# Reshaping a minibinder for a glutathione peroxidase

The target is glutathione peroxidase from a Saprospiraceae bacterium.

Target sequence: MKTIYDHQIRDIYGNQIPLEKYRGKVLLVTNTASHCGFTPQLAGLQELYSLYRDRGLELLATPSNDFRNQEPLEGNELLVFCESYFKTTFTITEKIHVTGPGQHPLYRQFEHTLGPMSCPRWNFYKYLINRNGEVVSYFVTFTKPNSNRVKRTIERLLNS

Starting binder: MDIEDLSKSEVLEKFEELLEIYKENFKDFGDDDDENEEPFDRSLEEFFLRANDDEIEKIMAKYF

A model of the two together, with the target as the first chain:
Amino acid sequence: MKTIYDHQIRDIYGNQIPLEKYRGKVLLVTNTASHCGFTPQLAGLQELYSLYRDRGLELLATPSNDFRNQEPLEGNELLVFCESYFKTTFTITEKIHVTGPGQHPLYRQFEHTLGPMSCPRWNFYKYLINRNGEVVSYFVTFTKPNSNRVKRTIERLLNS
Amino acid sequence: MDIEDLSKSEVLEKFEELLEIYKENFKDFGDDDDENEEPFDRSLEEFFLRANDDEIEKIMAKYF
Repeated sequence: MKTIYDHQIRDIYGNQIPLEKYRGKVLLVTNTASHCGFTPQLAGLQELYSLYRDRGLELLATPSNDFRNQEPLEGNELLVFCESYFKTTFTITEKIHVTGPGQHPLYRQFEHTLGPMSCPRWNFYKYLINRNGEVVSYFVTFTKPNSNRVKRTIERLLNS
Repeated sequence: MDIEDLSKSEVLEKFEELLEIYKENFKDFGDDDDENEEPFDRSLEEFFLRANDDEIEKIMAKYF
């Protein structure tokens, strides 16, 4: 079974994230944007992270400008935005492509594993990776991160 | 009407119709659901996933 741990991605400061550190954790990955009608989902993502972080949930926000240029911020400017307006404490990566020819290999693996309908069609898709590094579920933009649907899936994965 | 019987243009038209309803009621939809999720939310997701790739961004940008 192919895991996500071999991919290369940098945090928002430019440092490599050793994805292997997520082994044994449940990981939520989401493509984010600071200038989107769904940007308020950052608050729900933080609520979710706060609720489950001590039980083994990690959260990785991957900013992307792929959808109508709705992520113009990067680096410190994006960090300040997220912290100031949404009090986020989860990891934020460098800005990446999540679809199209330049799609980051991490998102290509999500699509390969979950099927073509799992490729992001807008901002704030959510992908759940089990404790063994396998992507097992996705939720589209309209599913709030702090919904019972998402929480039930996280609970199941934490208990597996 | 079964979504599988709809043309591509009918899928897009229905999606935009559902999206307008969603936007008008934004804070009341997508709230915490139990095992029996609201049929409207399921329909919105189903049409969103079935809509043509080239048109979905254009429609989403209109509202969000």

All structures and binding effects here are computed rather than measured, and they could be mistaken.

## 1. Glu57 to Met

The binder's Glu57, in helix 3, rests against target Phe67 and Trp122. What happens when methionine replaces it?

Predicted binding is essentially unchanged, so the starting sequence remains the working design. Methionine touches the same two rings, suggesting that this contact does not need a charge.

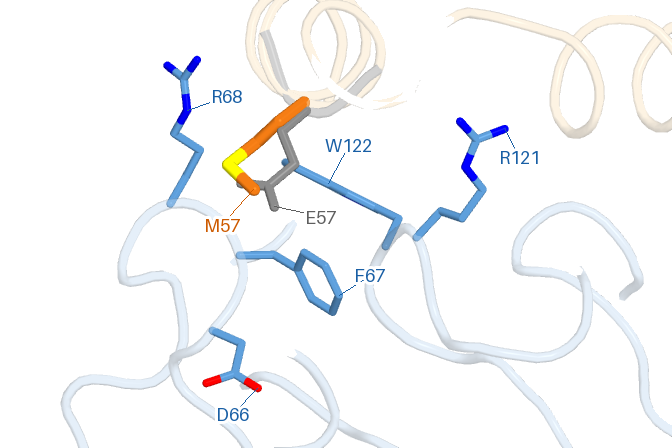
Glu57 to Met near target Phe67 and Trp122, with the old side chain gray, the new one orange and target residues blue. In every panel, a dashed line is a polar contact in that particular model; the text goes by what most predictions agree on, which may be fewer bonds.

## 2. Asp33 to Val, Ile56 to Val, Lys58 to Glu

Loop residue Asp33 grazes target Asn148. In helix 3, Ile56 leans on target Arg121 and Lys58 brushes Arg68. How do these three mutations fare together?

Predicted binding is improved, and all three enter the working design. The binder shifts: Val33 meets target Asn146 and Ser147, while binder Glu38 and Arg42 settle against target Arg149. Val56 and Glu58 make only marginal contact. The added packing may explain the gain, but no single mutation can take the credit.

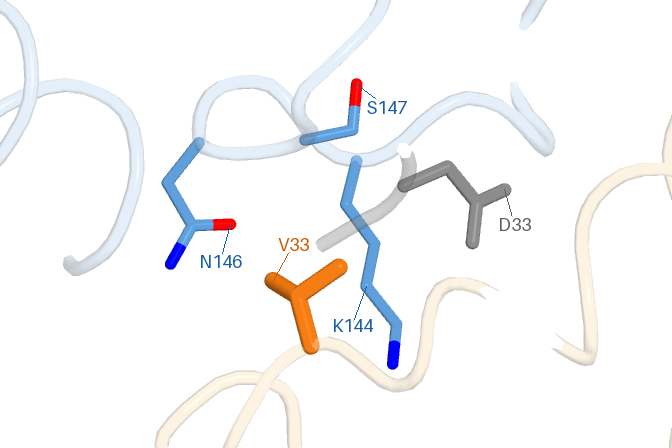
Asp33 to Val near target Lys144, Asn146 and Ser147, with the old binder laid onto the new pose.

## 3. Phe15 to Val, Ala51 to Asp

Phe15, in helix 1, touches target Phe142, and the backbone of loop residue Ala51 hydrogen-bonds to target Arg121. What follows from shrinking one and charging the other?

The variant is far less likely to bind, by the model, and is dropped. It has no reliable bound arrangement to inspect. Losing the aromatic ring could be responsible, as could the aspartate.

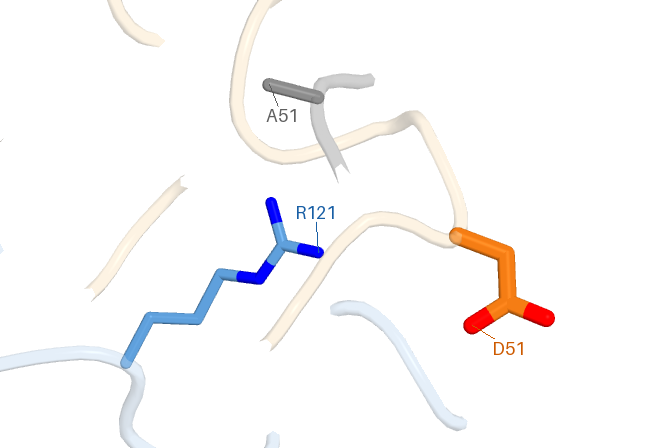
Ala51 to Asp beside target Arg121, with the variant laid onto the earlier pose.

## 4. Phe15 to Ile, Phe29 to Val, Glu58 to Tyr

Phe15 contacts target Phe142, loop residue Phe29 lies against Pro40, Gln41 and Lys144, and Glu58 skims Arg68. What if two rings go and another arrives?

The modelled interface deteriorates sharply, and the working design stands. None of the new residues holds a steady target contact, and Val33 loses its packing. New contacts elsewhere apparently cannot compensate.

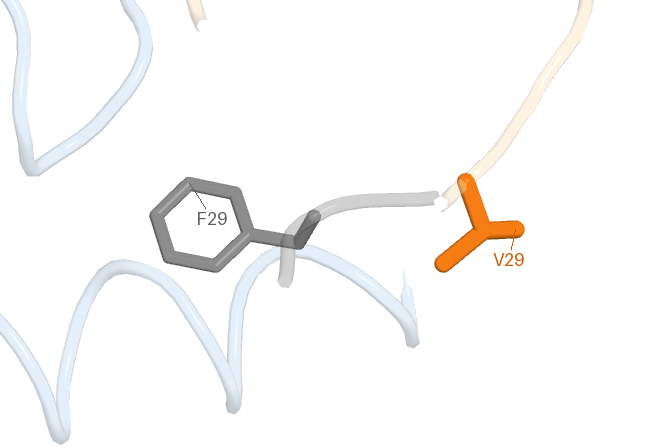
Phe29 to Val, with the old binder laid onto the new pose and no target residue close enough to draw.

## 5. Phe15 to Leu, Arg42 to Trp

Arg42, in helix 2, lies against target Arg149 despite their like charges. How does tryptophan do there, with leucine replacing Phe15 beside target Phe142?

Predicted binding is reduced, so neither stays. Both lack steady target contact, and Val33 and Glu38 lose their packing. All three aliphatic replacements of Phe15 accompany losses, hinting that its ring matters, although none is tested alone.

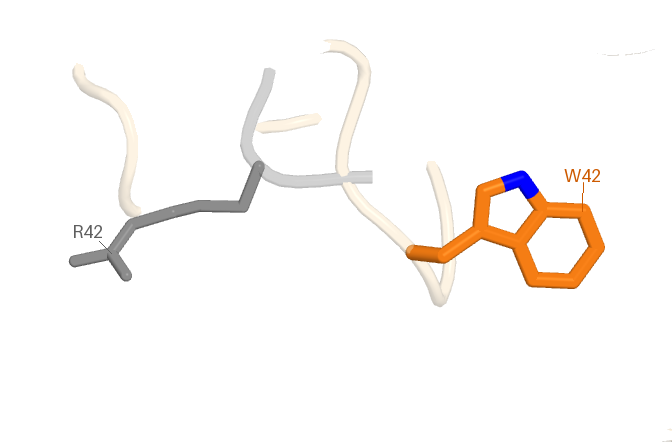
Arg42 to Trp, with the old binder laid onto the new pose and no target residue within drawing range.

## 6. Leu49 to Tyr, Ala51 to Glu, Ala61 to Met

Leu49, in helix 2, touches target Met117 and Val140. Its backbone, like Ala51's, bonds to target Arg121, while Ala61 in helix 3 meets Arg68. What do larger side chains bring?

Predicted binding is greatly reduced, and the set is discarded. Tyr49 adds a hydrogen bond to target Tyr138 and Met61 reaches Trp122, but Arg121 loses both backbone bonds and its salt bridge with binder Asp53. That network is probably worth more than the additions.

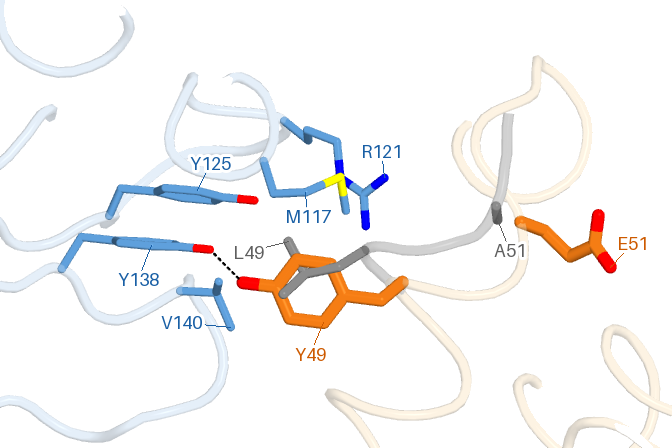
Leu49 to Tyr and Ala51 to Glu near target Met117, Arg121, Tyr138 and Val140.

## 7. Glu38 to Leu, Asp53 to Asn, Glu58 to Ala

Glu38, in helix 2, contacts target Arg149. In helix 3, Asp53 pairs with Arg121 and Glu58 hardly reaches Arg68. What does removing three negative charges do?

Predicted binding is about the same, and the working design is retained. Leu38 has no steady contact and Ala58 remains peripheral. Asn53 hydrogen-bonds to Arg121, perhaps standing in for the salt bridge.

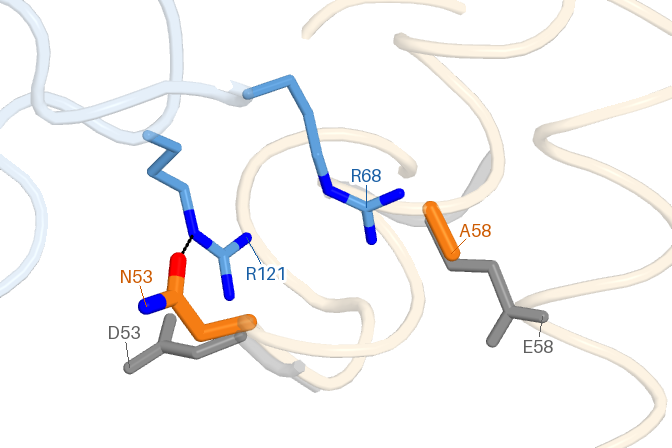
Asp53 to Asn and Glu58 to Ala with target Arg68 and Arg121.

## 8. Glu38 to Trp, Leu49 to Ile

Glu38 rests on target Arg149, and Leu49 spans Met117 and Val140 while bonding to Arg121. How do a bulky ring and a leucine isomer compare?

By the model, this variant is much less likely to bind, and it is set aside. Trp38 finds no stable partner, and Ile49 keeps only Met117. Branching near the backbone may fit poorly at position 49, though either mutation could be responsible.

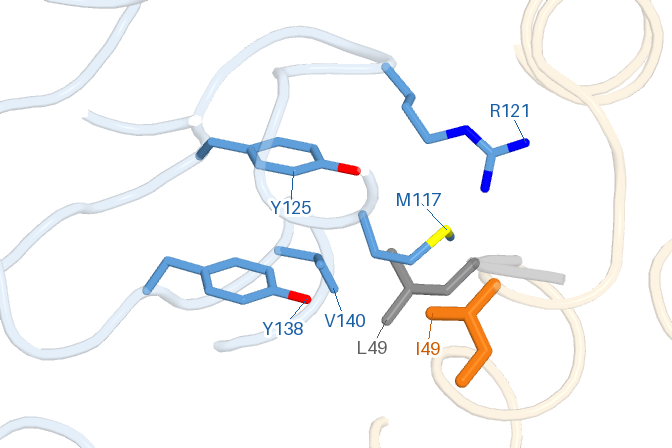
Leu49 to Ile near target Met117, Arg121 and Val140.

## 9. Arg42 to Glu

The binder's Arg42 still sits against the positive target Arg149. Does reversing its charge matter?

Predicted binding is effectively unchanged, so arginine stays. Glu42 makes no lasting contact, and binder Glu38 loses its packing on Arg149. Relief from repulsion may be offset by lost packing.

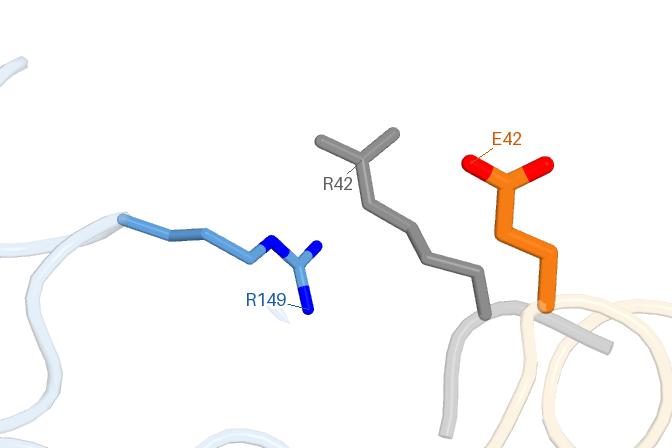
Arg42 to Glu near target Arg149.

## 10. Leu49 to Phe, Asp53 to Trp, Phe64 to Leu

Leu49 and Asp53 both hold target Arg121, while the terminal Phe64 engages target Gly37, Phe38 and Gln70. What comes of redistributing the rings?

The modelled interface deteriorates, and nothing is kept. Leu64 preserves the terminal contacts, and the new rings add packing, Phe49 on target Tyr138 and Trp53 on Phe67, Pro120 and Arg121. Yet Arg121 again loses a backbone bond and a salt bridge, a plausible cause.

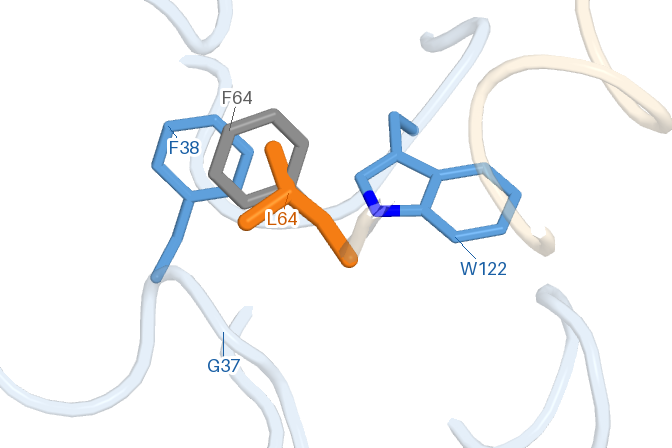
Phe64 to Leu beside target Gly37, Phe38 and Trp122.

## 11. Asp41 to Thr

Asp41, in helix 2, only grazes target Phe142. Does threonine make a difference?

Predicted binding is improved, and Thr41 joins the working design. It also just grazes Phe142, and Val33 loses contact with target Asn146, so the contacts do not explain the gain. A neutral residue may be easier to accommodate near the hydrophobic ring.

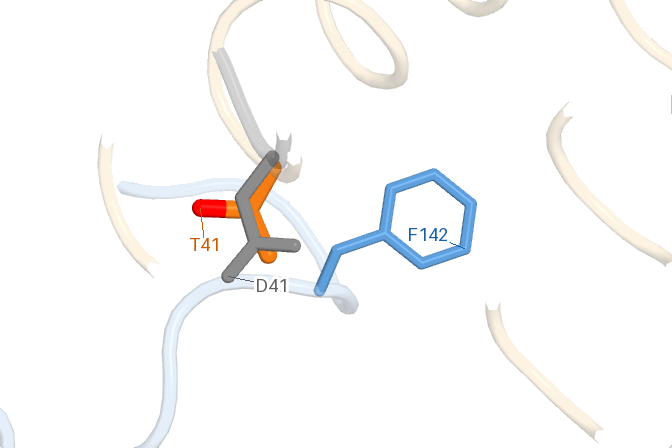
Asp41 to Thr near target Phe142.

## 12. Met60 to Arg

Met60, in helix 3, nestles among target Phe38, Trp122 and Phe142. How does arginine, another long side chain, fare here?

Predicted binding is severely reduced, and methionine stays. No dependable bound arrangement emerges. Arginine can stack on aromatic rings, but burying its charge in this cluster probably costs too much.

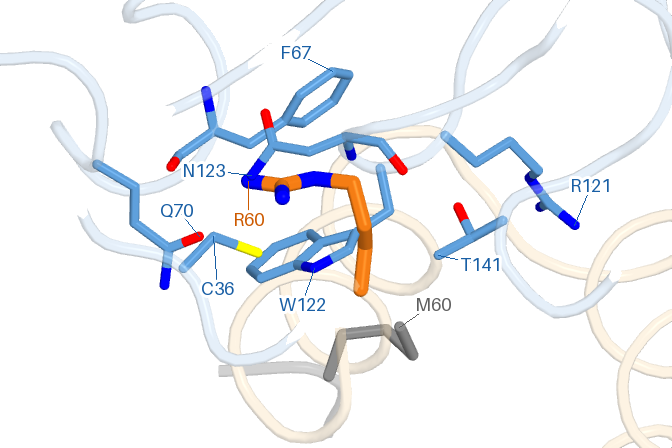
Met60 to Arg near target Cys36, Phe67 and Trp122, with the variant laid onto the earlier pose.

## 13. Arg50 to Thr

Arg50, in helix 2, makes only glancing contact with target Arg121. What if it becomes small and neutral?

The model makes this variant less likely to bind, so Arg50 remains. Thr50 is equally peripheral, but binder Glu38 loses a salt bridge with target Arg152, and Glu57 its packing on Arg68. The effect may be indirect.

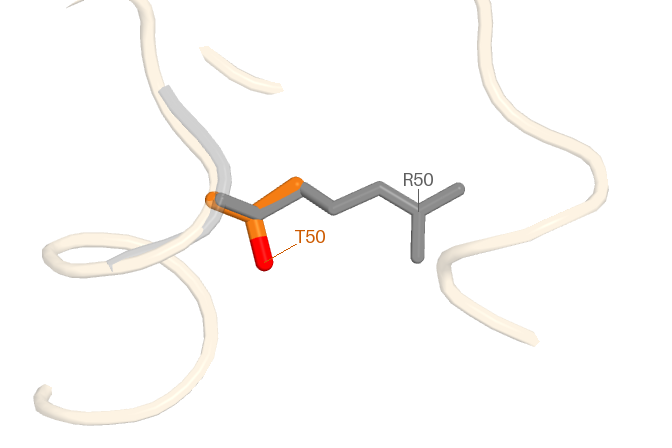
Arg50 to Thr, with no target residue near enough to show.

## 14. Glu38 to Thr

Glu38 now both touches target Arg149 and pairs with Arg152. What does threonine do in its place?

Predicted binding is reduced, and glutamate is retained. Thr38 has no steady contact, and although binder Glu37 picks up Arg152, Arg42 loses its packing on Arg149. Glutamate's reach and charge seem useful, though step 7 tolerates its loss alongside other mutations.

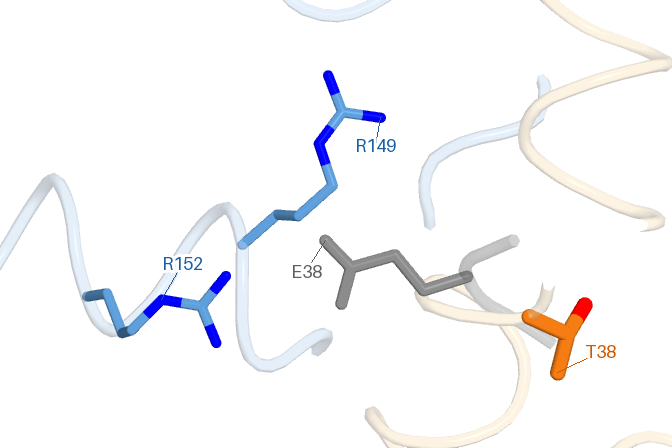
Glu38 to Thr near target Arg149 and Arg152.

## 15. Phe26 to Asp, Leu49 to Glu

Phe26, in helix 1, brushes target Lys144, while Leu49 contacts Met117, Val140 and Arg121. How are two acids received?

The modelled interface deteriorates, and both are left behind. Asp26 forms a salt bridge with Lys144, but Glu49 keeps only Met117. A charge on that hydrophobic patch may outweigh the new pairing.

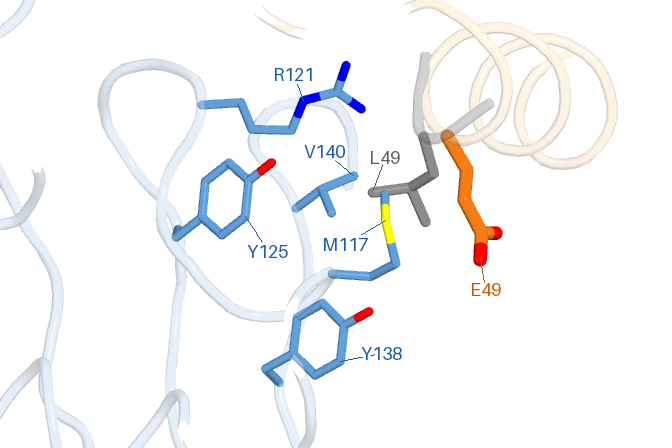
Leu49 to Glu near target Met117, Arg121 and Val140.

## 16. Phe26 to Tyr, Glu57 to Asp

Phe26 lightly touches target Lys144, and Glu57 lies against Trp122 and Arg68, forming a salt bridge with the latter. What do two conservative mutations produce?

Predicted binding is improved, and both are kept. The Tyr26 backbone bonds to Lys144, Asp57 retains the salt bridge, and binder Asp32 gains contacts with target Ser147 and Asn148. These may outweigh losses that include Leu49's bond to Arg121, but the two mutations' contributions cannot be separated.

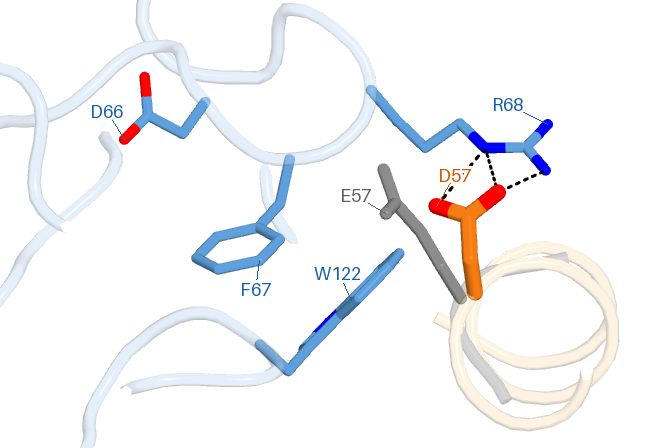
Glu57 to Asp near target Arg68 and Trp122.

## The resulting design

The best design comes from step 16 and carries Tyr26, Val33, Thr41, Val56, Asp57 and Glu58. Its predicted binding is greatly improved over the start, and its interface is modelled with confidence.

Final binder: MDIEDLSKSEVLEKFEELLEIYKENYKDFGDDVDENEEPFTRSLEEFFLRANDDEVDEIMAKYF

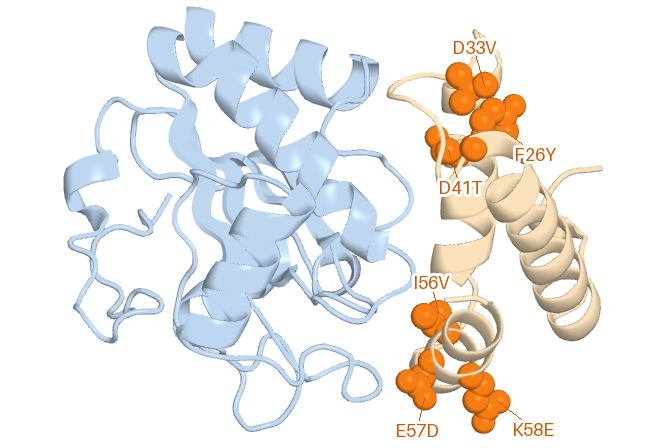
The final complex, with the target pale blue, the binder pale orange and side chains that differ from the start as orange spheres.

The predictions favor hydrophobic cover for target Phe38, Trp122, Val140 and Phe142, supplied by binder Met60, Leu19, Tyr22, Leu44 and Phe48. They also favor keeping Phe15 and Leu49, although these change only in combinations and Phe15 is not among the final contacts.

Around that core, the target's positive residues call for polar partners: binder Asp53 and nearby backbone groups for Arg121, Asp57 for Arg68, Glu45 for Arg149 and Glu38 for Arg152. Neutral threonine is preferred to aspartate at binder position 41. The predictions argue against placing a charge at position 60, swapping Glu38 or Arg50 for threonine, and trading several polar bonds to target Arg121 for extra bulk.